# A minibinder at the surface of a Bacteroidota cupin

The target is a putative cupin superfamily protein from Bacteroidota, and the binder is a helical miniprotein of 71 residues.

Target sequence: MKHETLKINEKEVEWNSWSKADEIEHSRKRVIAEEHINKLYCDIYEIKPGKANWPLHYHTCNEEIFYIIEGHGEVLADSGVLKVKPGDILRFPAGEKGVHQLRNTSDSETLKYLDIGTASLPDVVFMPADGRVLFFAGESGQDKVWSYEDL

Starting design: GERTAAEVVALLRSGKDLRKAIRAALDFLARGPSDAEYDRVMNALIELFDKDPNDGQSEEWIKELEYARTL

The binder's helices 2 and 3 rest against target strands bearing V124, F126, F135 and W146. Helix 4 crosses target L134 and V145 toward W18 and W54, and the tail ends beside target H57 and H59. All structures here are models, and every effect on binding is computed from them rather than measured.

Each mutant is compared with the incumbent, the best design so far, and its swaps carry forward only if it takes that place.

## L45K + L65F

This pair is expected to hurt badly. In the incumbent, binder L45 lies against target F135, and binder L65 sits among target L134, F136 and V145. Burying a charge or crowding that site could be costly, but the mutant cannot be placed reliably, and neither swap can be singled out.

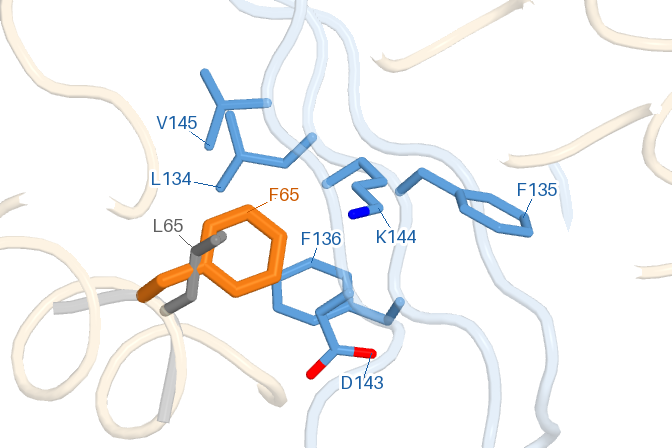
L65F near target L134, F136 and V145, with the old side chain gray, the new one orange and target residues blue. Here and below, any dashes link polar atoms that lie close in one sampled model; a bond that most other predictions lack is treated as absent in the text.

## D52L + A68K

The mutant is a poorer predicted binder. Leucine at loop position 52 reaches target D150 and L151 but forfeits a hydrogen bond to the target's S147 backbone. In helix 4, lysine keeps alanine's contact with target W54 and extends to F136, bringing charge into aromatic surroundings. Either change might be responsible.

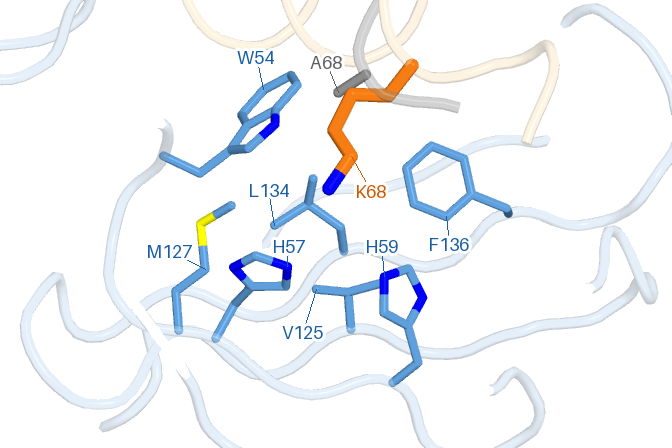
A68K beside target W54 and F136.

## L65Y

Predicted binding is essentially unchanged. Tyrosine retains leucine's neighbours and hydrogen-bonds to the target backbone at F135, F136 and K144. This helix 4 site evidently has room for a ring, though the new bonds may only repay the cost of taking the hydroxyl out of water.

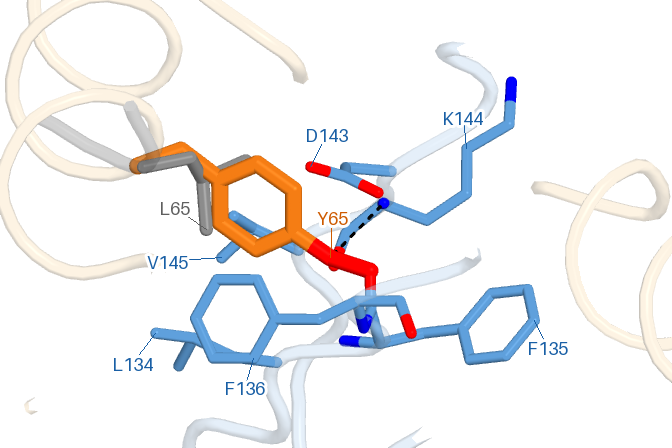
L65Y among target L134, F135, F136 and K144.

## L45H

This swap is expected neither to help nor to hurt. Histidine replaces leucine against target F135, plausibly offering a comparable surface with its flat ring. The binder shifts, and helix 2 exchanges some old contacts for new ones at target Y148 and L151.

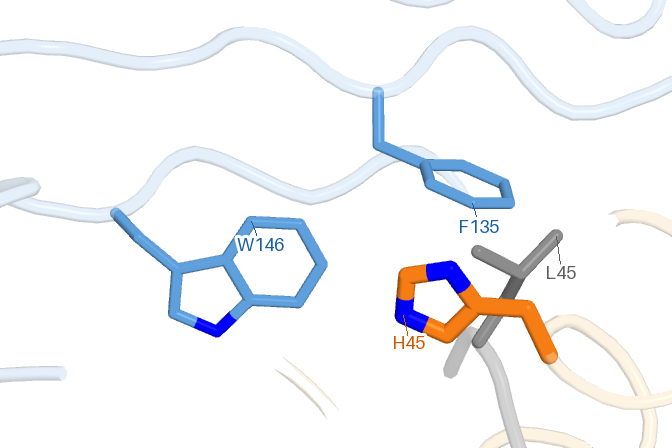
L45H next to target F135 and W146.

## Y67L + L71N

Together these swaps make a poorer predicted binder. Leucine at 67 still touches target W18 but loses tyrosine's hydrogen bonds to target H26 and R28. At the terminus, asparagine trades packing against target W54, H57, H59, V125 and F136 for a backbone hydrogen bond to H59. Both give up nonpolar contact, a possible source of the penalty.

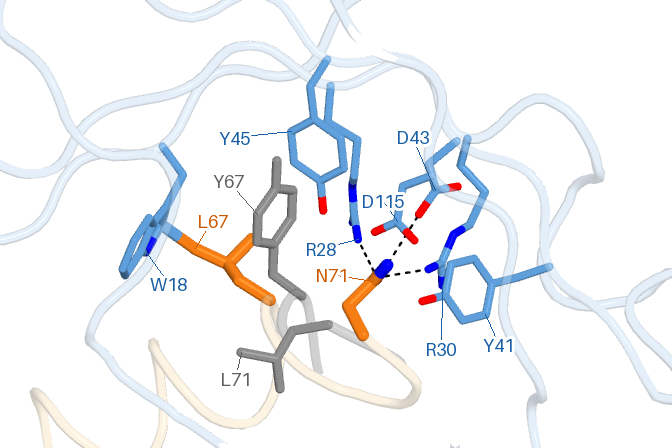
Y67L and L71N with target W18, R28, R30 and Y41.

## L45H + D52G

The combination is expected to hurt. Histidine again meets target F135, while glycine abandons aspartate's contacts with target W146 and S147, and the binder moves. Since L45H alone is neutral, D52G appears responsible in this setting, perhaps by loosening the loop.

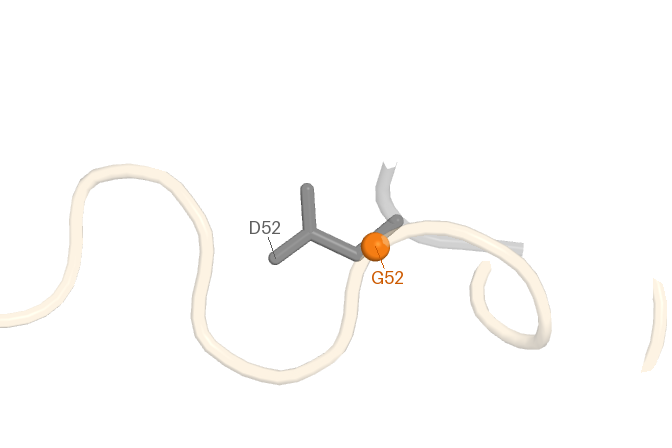
D52G, with the old binder overlaid on the new pose and no target residue near enough to draw.

## W61D + Y67L

The prediction stays about level. At position 61 in helix 4, tryptophan's broad contact with target K20, R132, L134 and V145 gives way to an aspartate that pairs with R132 and still touches V145. Binder L67 keeps target W18 and a backbone hydrogen bond to target R28. The salt bridge may offset the lost aromatic surface.

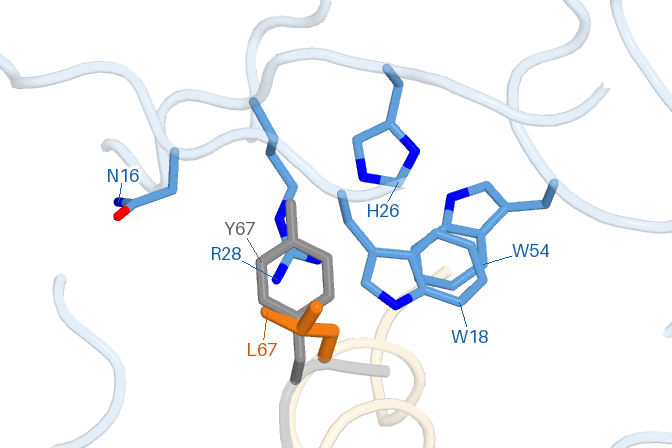
Y67L facing target W18, H26, R28 and W54.

## R19K

This conservative swap is expected to help greatly. Arginine in helix 2 hydrogen-bonds to target Y58 and touches F126 and L151, whereas lysine keeps only L151. The binder resettles, with its R23 hydrogen-bonding to target Y148 and its I22 reaching target L151. The benefit probably comes from this new seating more than from lysine's own contact. R19K joins the incumbent.

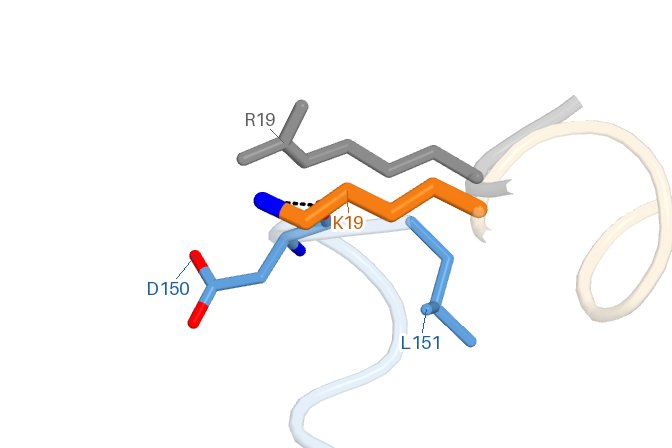
R19K near target D150 and L151, with the old binder overlaid on the new pose.

## W61Q

A far poorer predicted binder results. The incumbent's tryptophan covers target R132, V145 and S147, but glutamine only grazes V145. The binder shifts again, and its K19 and I22 both leave target L151. Disturbing helix 2 may therefore add to the local loss, despite a new salt bridge from binder K19 to target E96.

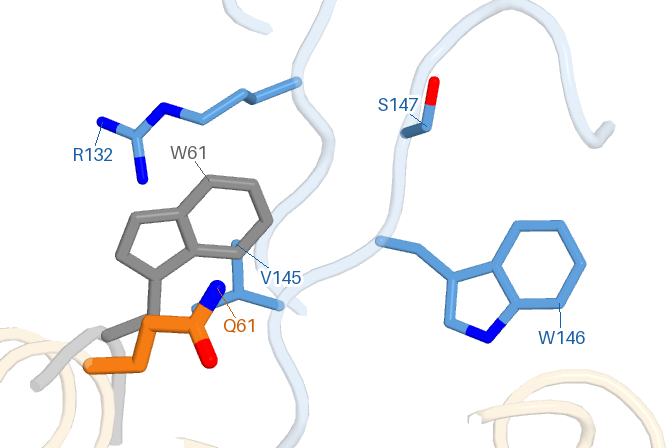
W61Q beside target R132, V145 and S147.

## I46A

Little change in binding is expected. Isoleucine in helix 3 rests on target P122 and F135, while alanine scarcely reaches F135. New contacts from binder R69 to target A137 and S140 may compensate.

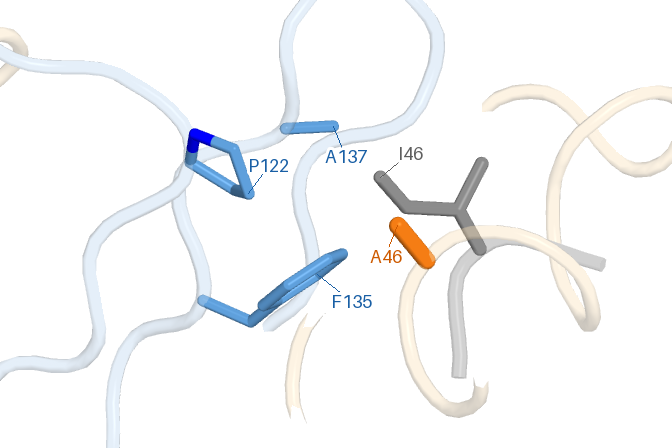
I46A opposite target P122, F135 and A137.

## M42A + W61Q

This mutant is a better predicted binder. Methionine in helix 3 spans target P122, D123, V124 and F135, whereas alanine touches only P122. Binder Q61 rests on target V145, and binder L26 moves from target F126 to V124.

Because W61Q alone fares so badly against the same incumbent, M42A accounts for the reversal, although its effect without Q61 is unknown. Less bulk may let the helices settle more comfortably. Both swaps are carried forward.

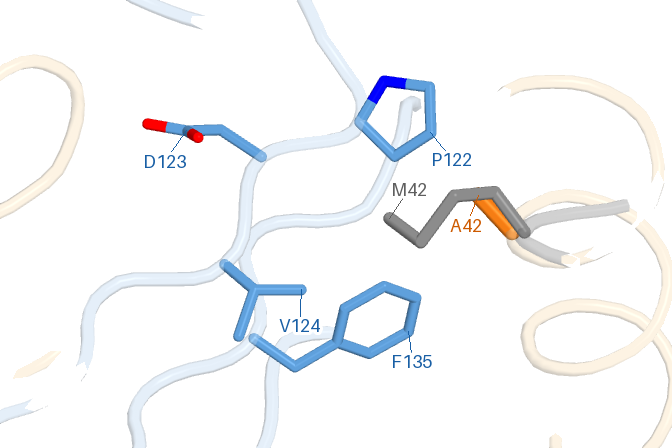
M42A against target P122, D123, V124 and F135.

## F49N + Y67I

Predicted binding holds steady. Asparagine at loop position 49 keeps phenylalanine's contacts with target K144 and W146 and hydrogen-bonds to the target's Q142 backbone. Isoleucine at 67 loses target H26 but retains W18, W54 and the backbone hydrogen bond to R28. Neither aromatic ring seems indispensable in this pairing.

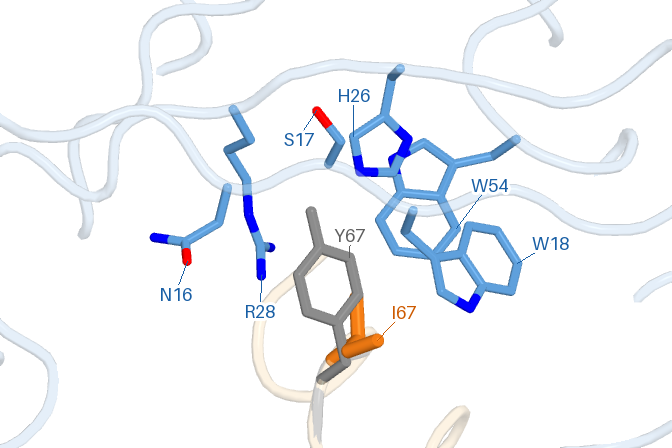
Y67I near target W18, H26, R28 and W54.

## L29I

The mutant is neither a better nor a poorer predicted binder. Leucine in helix 2 only brushes target T60 and V124, and isoleucine meets them more fully. Meanwhile binder L26 leaves target V124 for Y148, so packing may simply be redistributed.

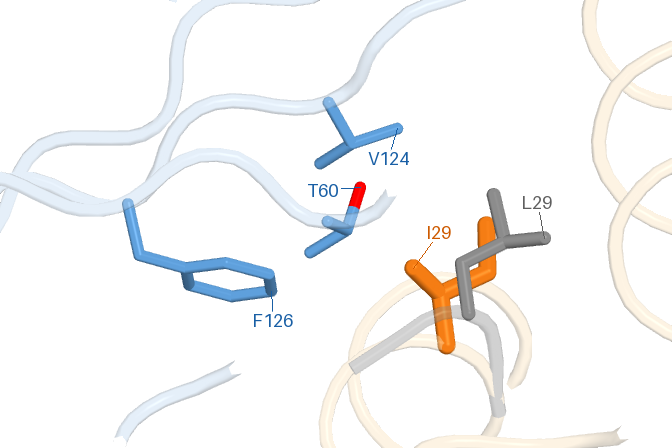
L29I alongside target T60, V124 and F126.

## L29I + I46A

Combined, these swaps are expected to help, although each was neutral when tried alone. Binder I29 again fits against target T60 and V124. Alanine at 46 keeps target F135 and A137 but releases P122, which binder N43 now touches.

Comparison with L29I alone shows that I46A contributes here. Whether it needs I29 or the recently adopted A42 and Q61 is unresolved. The pair enters the incumbent.

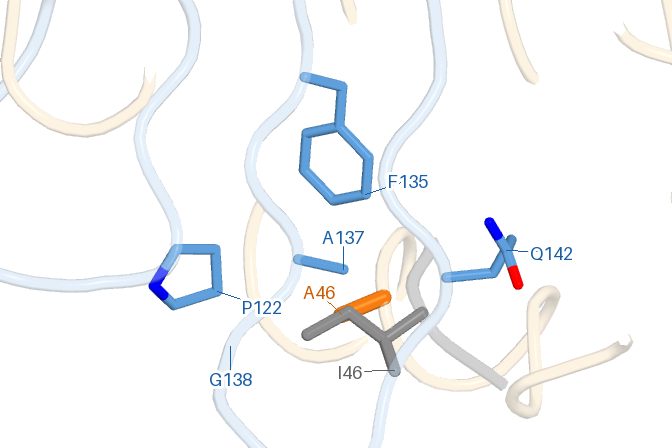
I46A with target P122, F135 and A137.

## F49Y + A68Y

The two tyrosines are expected to hurt. Position 49 stays on target K144 and W146 but loses its backbone pairing with Q142. Position 68, formerly touching only target W54, spreads onto W18, M127, L134 and F136, while binder T70 loses a backbone hydrogen bond to target R30. The added bulk may displace the tail, but either swap could bear the cost.

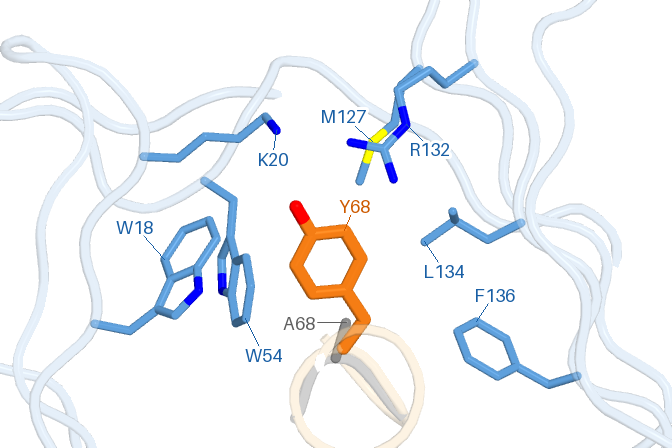
A68Y amid target W18, W54, M127, L134 and F136.

## D52N + T70F

No clear change in binding is predicted. Asparagine at 52 loses the backbone hydrogen bond to target Q142 and merely skims K144. In the tail, phenylalanine gives up threonine's side-chain hydrogen bond to target R30 but gains nonpolar contact with target I37 and L121. These gains and losses may cancel.

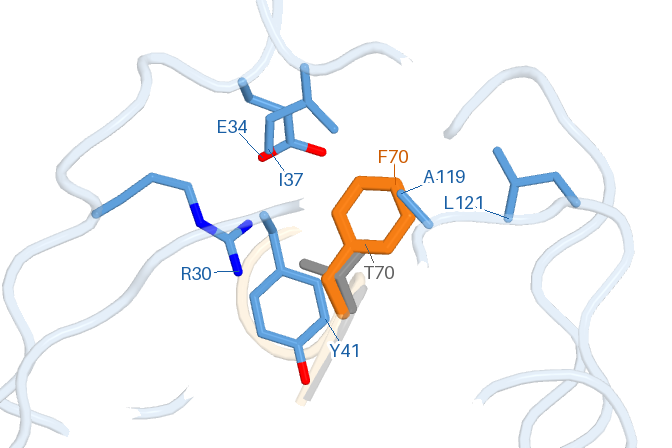
T70F among target R30, I37, Y41, A119 and L121.

## L71K

This mutant is a comparable predicted binder. Lysine leaves leucine's pocket at target W54, H57, H59 and V125 to lie along target I37, A119 and L121, hydrogen-bonding to the backbone of N38 and A119. A mobile chain end can apparently find another berth.

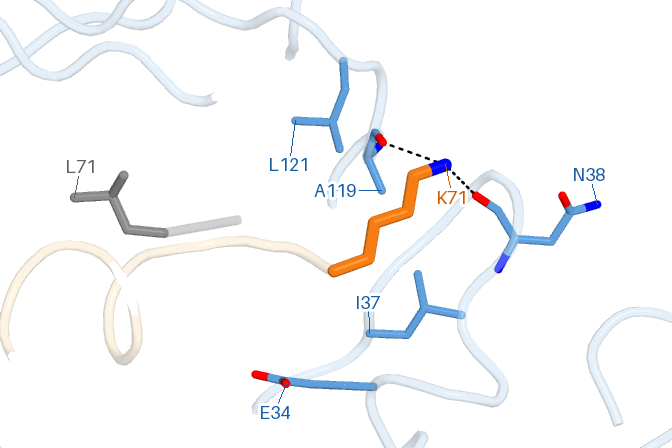
L71K near target I37, N38, A119 and L121, with the old binder overlaid on the new pose.

## The final design and what the target favors

The best design carries R19K + L29I + M42A + I46A + W61Q. It is a far better predicted binder than the start, and its interface is modelled with confidence.

Final sequence: GERTAAEVVALLRSGKDLKKAIRAALDFIARGPSDAEYDRVANALAELFDKDPNDGQSEEQIKELEYARTL

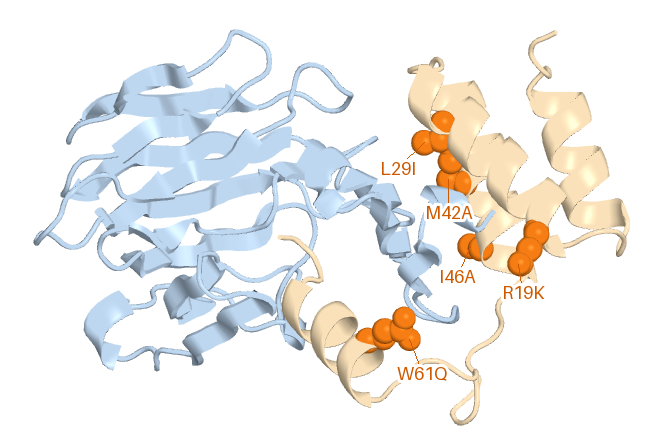
The final complex, with the target pale blue, the binder pale orange and side chains that differ from the start as orange spheres.

In helix 2, the predictions favor lysine at 19, in a seating where binder R23 and D27 hydrogen-bond to target Y148 and the nonpolar binder residues I22 and L26 cover target W146. In helix 3, they favor small side chains at 42 and 46, facing target P122 and F135. These preferences depend on context: glutamine at binder position 61 is favored only alongside A42.

The binder's F49, L65, Y67 and L71 supply further packing, yet each accepts a replacement that preserves contact or finds another surface, in some cases tested only within a pair. Binder E64 and R69 complement the charges of target K20, R132 and D143.

The predictions argue against glycine at binder position 52. Less certainly, since the evidence comes from paired swaps, they discourage lysine at 45, bulky residues at 68 and asparagine at 71. Overall, they appear to reward how the helices sit together more than how much surface any one side chain covers.